The target was integrase, with this sequence: MLPKLAQEIRRDHGRAVADLSPQALRDEVARSHDHAAYALKITYLPTLVAWIKADVAWARGLRSNPTADLWIRRSTTPSLTAADLLAPLGR

The starting design was a 90-residue minibinder: SVVDELREAQQKIAAFIHEQAAVFISATSAESIRLFKKLAKLAVAVFFALAKGDKTEEELRKLLEETKKALEEFMEEIERVAEELRRRGQ

Folding the sequences together gives this model.
């Protein structure tokens, strides 16, 4: 999953991650994944993938947002909550 | 500039969240939950507007106004909850 996700980010957001080496991009994807999956408990795969892509493509904006972080952490439905936060950004 | 004001708003939100984290976790009223959700969505929207740079000045000013209002409303509600928690001895 993670190597394929890094390839998709390079393909779809190449300008946004242009300064990252292939290894640096993979490392950022892994860090974003670990936080989203294990700290935030985002378990629904389509939402997890969308969250990682948005976070990595925009300089770790979601991972570093304390308001979003606390809102998801207090939720009994983390995947739905994360999807709601992403809805204005994703189509 | 409106961009500088949006960055300042981001910093104020983050500072308030860090200052009042225990109150936020303890807040259970429908109003505190509604306002927190609204602020979280706006904080994410501000981040992406600044990062993507795809908004007009008019759109950024509207987002700034909404964000400042949401923060003010949330701060008022969290102060109310914090006072309640103090009176009840935590």
């Amino acid at each position: 999953m993670l190597p394929k996700l890094a390839q998709e980010i390079r393909r779809d957001h190449g300008r946004a991650v242009a300064d990252l080496s292939p290894q640096a991009l993979r490392d950022e994807v892994a860090r974003s994944h670990d936080h989203a999956a294990y700290a935030l408990k985002i378990t629904y795969l389509p939402t997890l993938v969308a969250w990682i892509k948005a976070d990595v493509a925009w300089a770790r904006g979601l991972r570093s947002n304390p308001t979003a972080d606390l809102w998801i952490r207090r939720s009994t439905t983390p995947s739905l909550t994360a999807a709601d936060l992403l809805a204005p950004l994703g189509r | 500039s409106v961009v500088d004001e949006l960055r300042e708003a981001q910093q104020k939100i983050a500072a308030f969240i860090h200052e009042q984290a225990a109150v936020f976790i303890s807040a259970t009223s429908a109003e505190s939950i509604r306002l927190f959700k609204k602020l979280a969505k706006l904080a994410v929207a501000v981040f992406f507007a600044l990062a993507k740079g795809d908004k007009t000045e008019e759109e950024l000013r509207k987002l700034l106004e909404e964000t400042k209002k949401a923060l003010e409303e949330f701060m008022e509600e969290i102060e109310r909850v914090a006072e309640e928690l103090r009176r009840r001895g935590q």

Every structure and outcome here reflects a computed prediction of the interface, and none was measured at the bench.

The first design changed K to R at position 37, in the binder's second helix, and was predicted to be strongly advantageous. The lysine had rested against target W71. Arginine kept that contact and added a salt bridge to target D84, probably because its longer side chain could lie along the indole and still reach the carboxylate. Nearby, binder K41 gained a hydrogen bond to the D84 backbone, and target L89 traded binder F48 for K41 and L42. This design became the baseline.

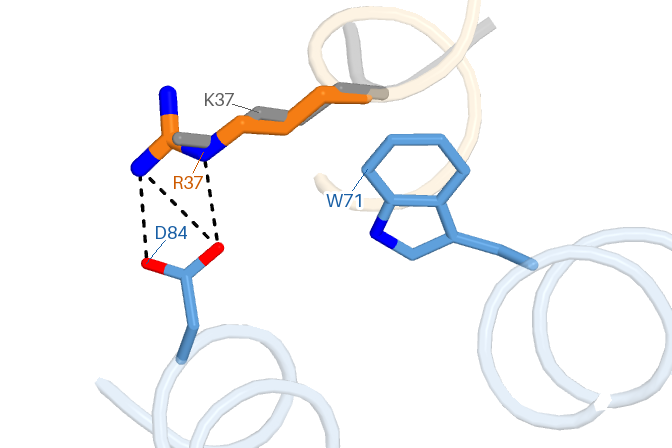
K to R at position 37 beside target W71 and D84, with the old side chain gray, the new one orange and target residues blue. Dashes in these pictures mark polar contacts in a single prediction; a bond that most other predictions lack is treated as absent in the text.

Changing K to W at position 41 together with K to F at position 52 was predicted to be severely damaging. In the baseline, binder K41 had engaged both the carboxylate and backbone of target D84, while K52, farther along the second helix, lay against target W58. The mutant could not be placed reliably. Losing the D84 bonds was a plausible cause, but the two mutations were never separated.

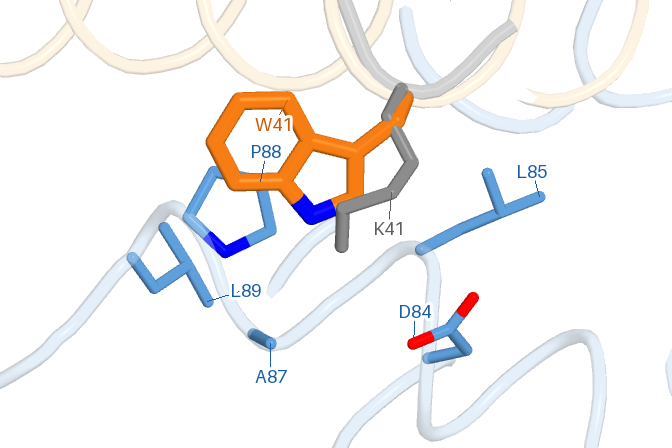
K to W at position 41, with target D84, L85, A87, P88 and L89.

In the first helix, I to L at position 17 came out as damaging in the prediction. Isoleucine had touched target P66 and T67, whereas leucine retained only T67. Since the two are the same size, the likely difference was shape, with a branch close to the backbone fitting better against the proline ring.

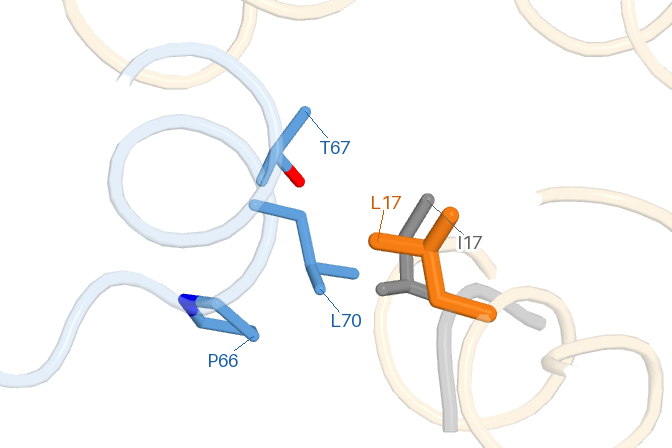
I to L at position 17, near target P66, T67 and L70.

The next design paired F to L at position 36 with A to S at position 43, and was predicted to be tolerated, with no net change. The smaller leucine kept target L70 and W71 but no longer reached T67 or R74. Serine exchanged alanine's contact with T67 for a hydrogen bond to target N65. These second-helix changes may have offset each other, or each may have mattered little. Neither was carried forward.

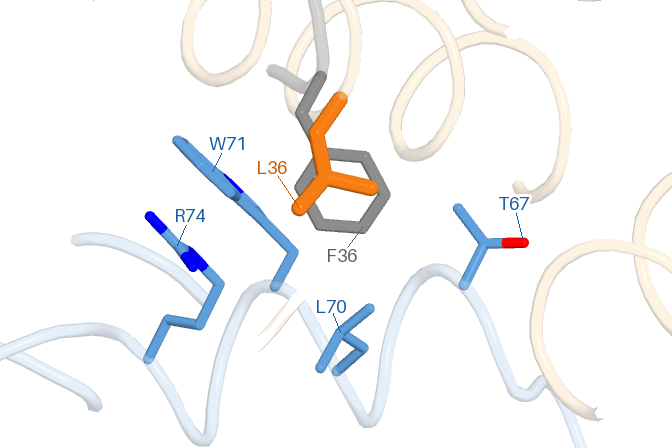
F to L at position 36, among target T67, L70, W71 and R74.

G to R at position 89 was predicted to be neutral. This position lay in the loop at the binder's C-terminal end, and neither residue made a lasting contact with the target, so the new charge apparently had no partner there. The baseline kept its glycine.

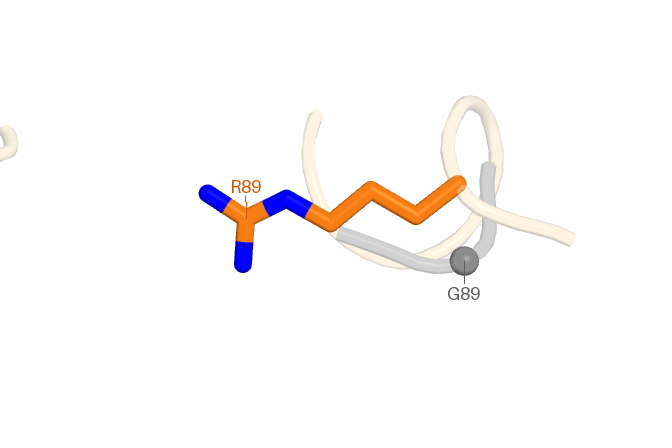
G to R at position 89, with no target residue near enough to draw.

A mutation of F to H at position 24, in the first helix, was predicted to be tolerated without benefit. Phenylalanine had leaned on target L70, while histidine found no stable partner. Elsewhere, binder I13 came against target T67. The result suggested that the phenyl ring's contact contributed little, and the baseline stood.

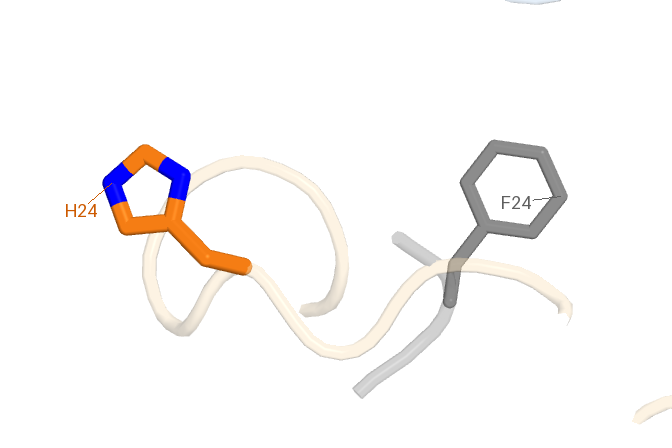
F to H at position 24, with the old binder overlaid on the new pose and no target residue near enough to draw.

For R to W at position 37, the predicted effect was severely damaging. Arginine had linked target W71 and D84, and with tryptophan the binder had no dependable placement. A bulky, neutral ring cannot form a salt bridge, and the order of arginine, then lysine, then tryptophan suggested that the site favored a flexible, positive side chain able to reach D84.

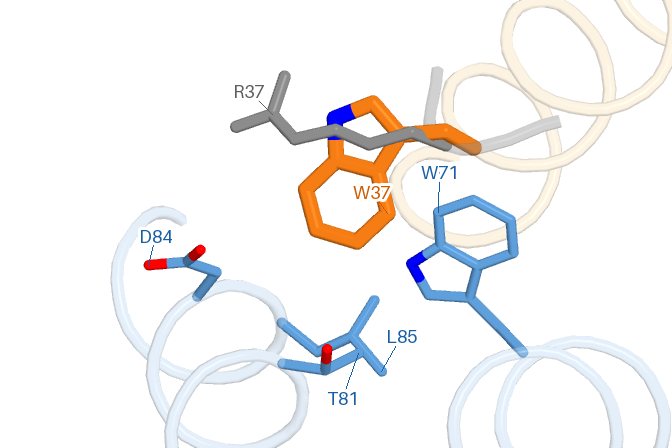
R to W at position 37, with target W71, T81, D84 and L85.

Combining F to H at position 48 with L to H at position 63 was predicted to be highly damaging. Binder F48, in the second helix, had covered a hydrophobic patch of target A54, W58, L62 and L86, of which histidine kept only W58. Position 63, in the third helix, merely grazed target L89 before and after. More distant contacts with target P66 and R74 also fell away. A smaller, polar ring on that patch seemed the likelier problem, although H63 might have disturbed the binder's own fold.

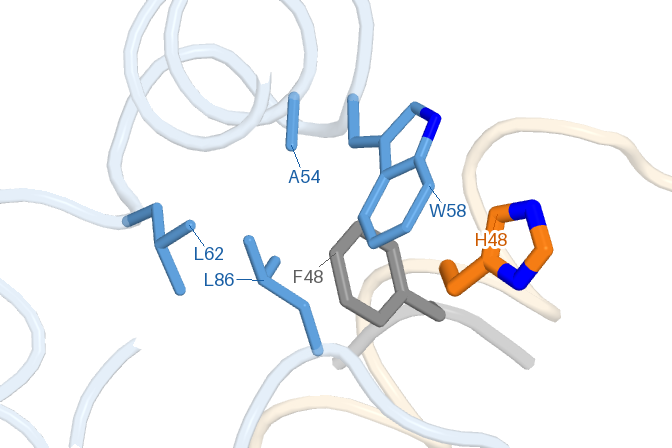
F to H at position 48, facing target A54, W58, L62 and L86.

I to H at position 17 and F to I at position 48 were together predicted to be damaging. The histidine kept target P66 and exchanged T67 for L70, and binder A43 also lost T67. Isoleucine reached only W58 of the patch that phenylalanine had covered. This hinted that position 48 needed reach as well as hydrophobicity, though either mutation could have contributed.

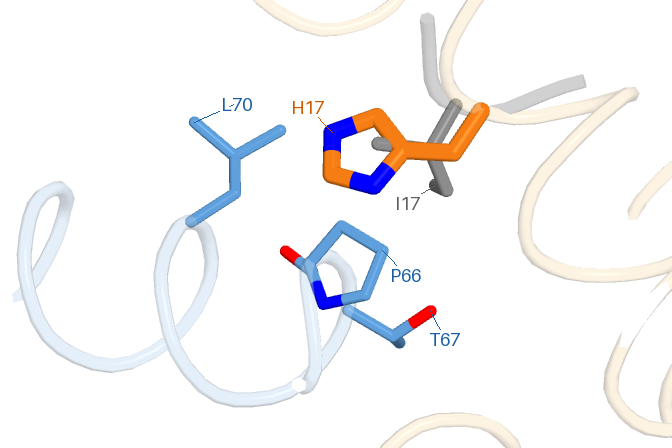
I to H at position 17, beside target P66, T67 and L70.

With F to P at position 47, the prediction was a tolerated change, about level with the baseline. Phenylalanine had contacted target W58, G61 and L62, while proline only brushed W58. The surroundings adjusted: binder A43 gained a backbone hydrogen bond to target N65, and target L89 moved from binder K41, L42 and A45 to V44 and F48. Proline usually strains a helix, so either these shifts compensated or the ring had added little. The mutation was not retained.

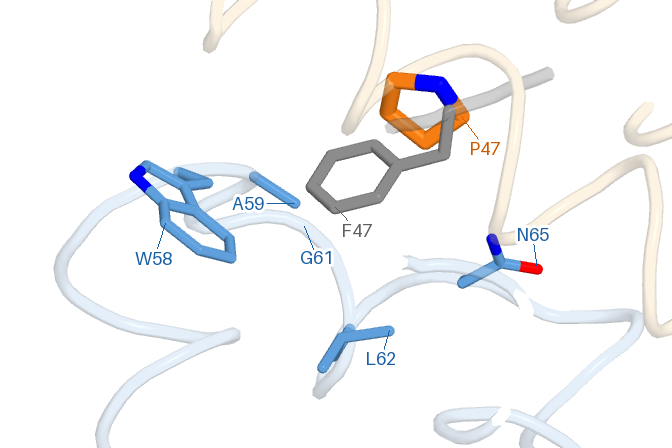
F to P at position 47, with target W58, A59, G61, L62 and N65.

Another design carried A to M at position 14 and A to W at position 27, a pairing predicted to be damaging. Methionine touched target P66 just as alanine had. In the loop after the first helix, tryptophan reached target L70, but the backbone hydrogen bond that A27 had made to target R74 disappeared, as did binder F36's contact with R74. The large ring may have displaced that arginine, although it was not tested alone.

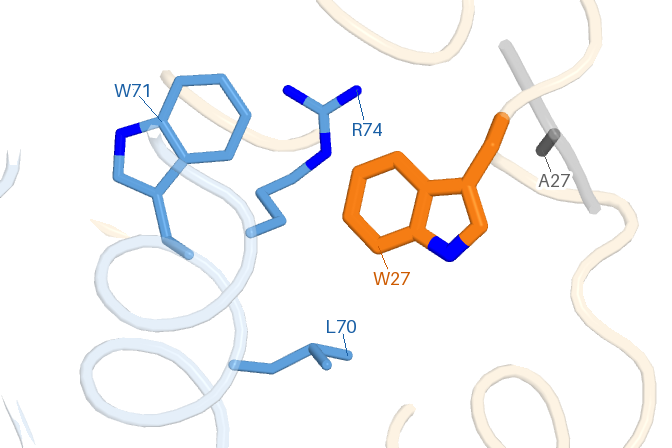
A to W at position 27, near target L70, W71 and R74.

F to I at position 24 was predicted to be advantageous. Isoleucine preserved the contact with target L70 and added a backbone hydrogen bond to target R74, while binder I25 also settled against L70. A compact aliphatic side chain probably let this end of the helix sit closer to the target, where neither phenylalanine nor histidine had made that bond. The new baseline carried I24 along with R37.

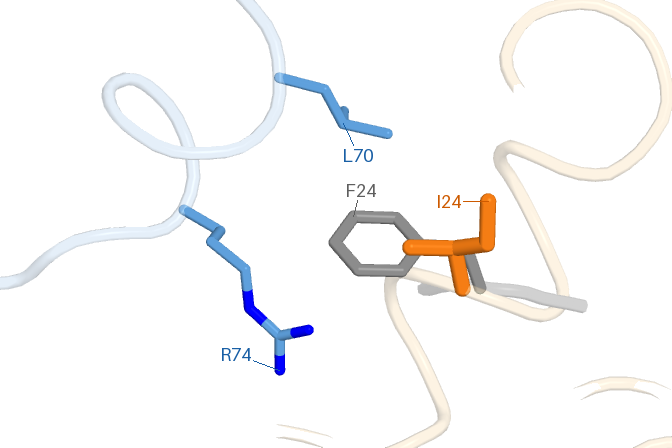
F to I at position 24, beside target L70 and R74.

R to M at position 37, made alongside V to W at position 44, was predicted to be severely damaging. No trustworthy arrangement of the complex emerged, so only the old contacts offered clues. Methionine lacked the charge that had paired binder R37 with target D84, and tryptophan was probably too large for the space valine had occupied against target L62 and L85. Either might have sufficed.

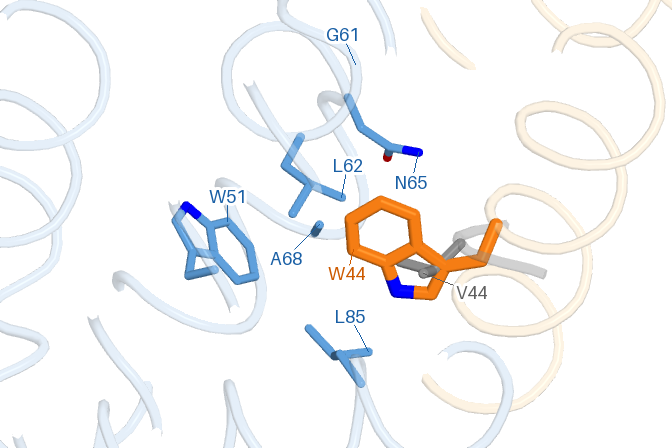
V to W at position 44, among target W51, G61, L62, N65, A68 and L85.

On its own, A to S at position 43 was predicted to be tolerated, leaving matters essentially unchanged. Serine kept alanine's contact with target T67 and added a hydrogen bond to target N65, while binder I13 also met T67. The new bond may only have repaid the cost of taking a hydroxyl out of water. Alanine stayed in the baseline.

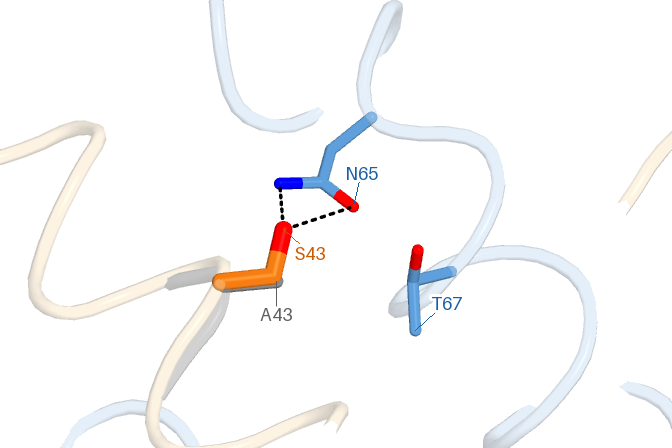
A to S at position 43, with target N65 and T67.

I to E at position 13 was then combined with F to N at position 47, and the predicted effect was advantageous. Isoleucine had scarcely reached target T67, whereas glutamate formed a hydrogen bond to it. Asparagine gave up target W58 and L62, stayed against G61 and hydrogen bonded to N65. Binder A43 gained a backbone hydrogen bond to N65 as well, while binder H18 lost target P66. Polar partners seemed to suit this polar stretch of the target, though neither mutation could be credited alone. Both entered the baseline.

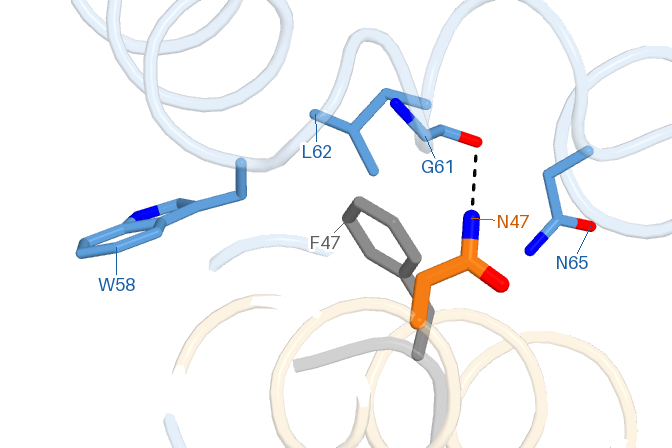
F to N at position 47, near target W58, G61, L62 and N65.

The single mutation of F to V at position 48 was predicted to be damaging. Valine kept target W58 and picked up L89, but lost A54 and L62. Histidine and isoleucine had lost those same contacts in paired designs, and this cleaner comparison supported the idea that the patch needed a large hydrophobic side chain to span it.

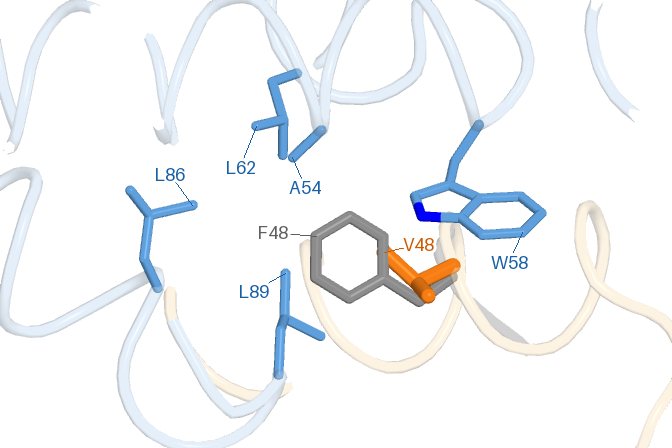
F to V at position 48, facing target A54, W58, L62, L86 and L89.

Changing I to V at position 17 was predicted to be tolerated, with no clear gain or loss. Valine maintained the contacts with target P66, T67 and L70, while binder H18 regained P66 and binder A43 lost T67. Unlike leucine, valine shares isoleucine's branch at the beta carbon, which may explain why it fitted. The baseline kept isoleucine.

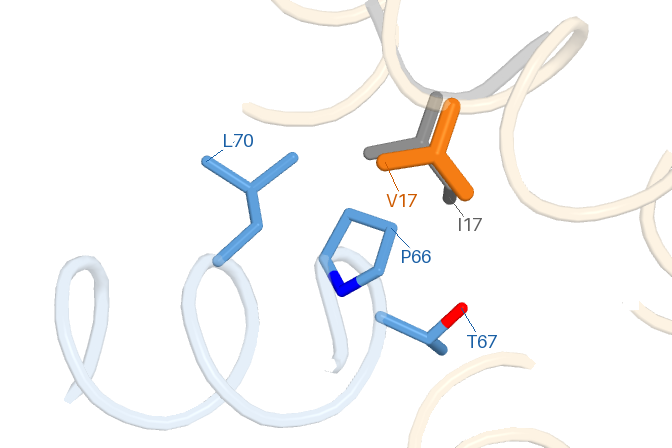
I to V at position 17, beside target P66, T67 and L70.

The best design overall carried I to E at position 13, F to I at position 24, K to R at position 37 and F to N at position 47. It was predicted to be far better than the start, with a confidently modelled interface. Its sequence was: SVVDELREAQQKEAAFIHEQAAVIISATSAESIRLFRKLAKLAVAVNFALAKGDKTEEELRKLLEETKKALEEFMEEIERVAEELRRRGQ

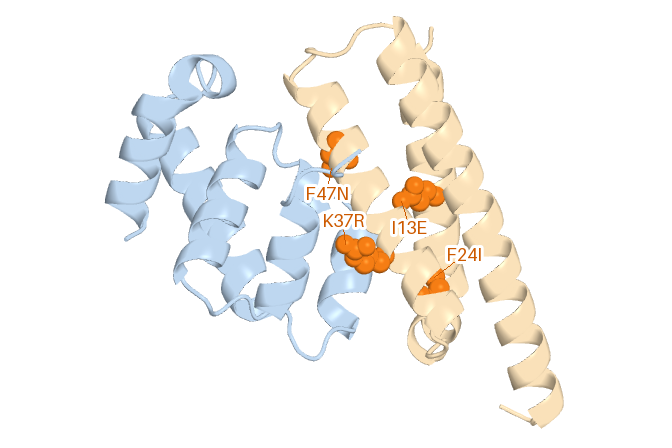
The whole final complex, with the target pale blue, the binder pale orange and side chains that differ from the start as orange spheres.

The predictions favored an interface carried mainly by the binder's second helix. They preferred arginine at position 37 to join target W71 and D84, and phenylalanine at 48 to span target A54, W58 and L62. The best designs also kept lysine at 41 beside target D84 and a compact valine at 44, though those positions were varied only in pairs. On the first helix, beta-branched hydrophobic residues at 17 and 24 suited the target surface around P66 and L70, with backbone hydrogen bonds from 24 and 27 holding target R74. Glutamate at 13 and asparagine at 47 were favored together as partners for target T67 and N65.

The predictions argued against replacing arginine at 37 with a neutral residue, shrinking the side chain at 48 or placing leucine at 17. Less certainly, since the evidence came from paired mutations, they also disfavored a polar ring at 48 and the bulk of tryptophan at 27, 41 or 44.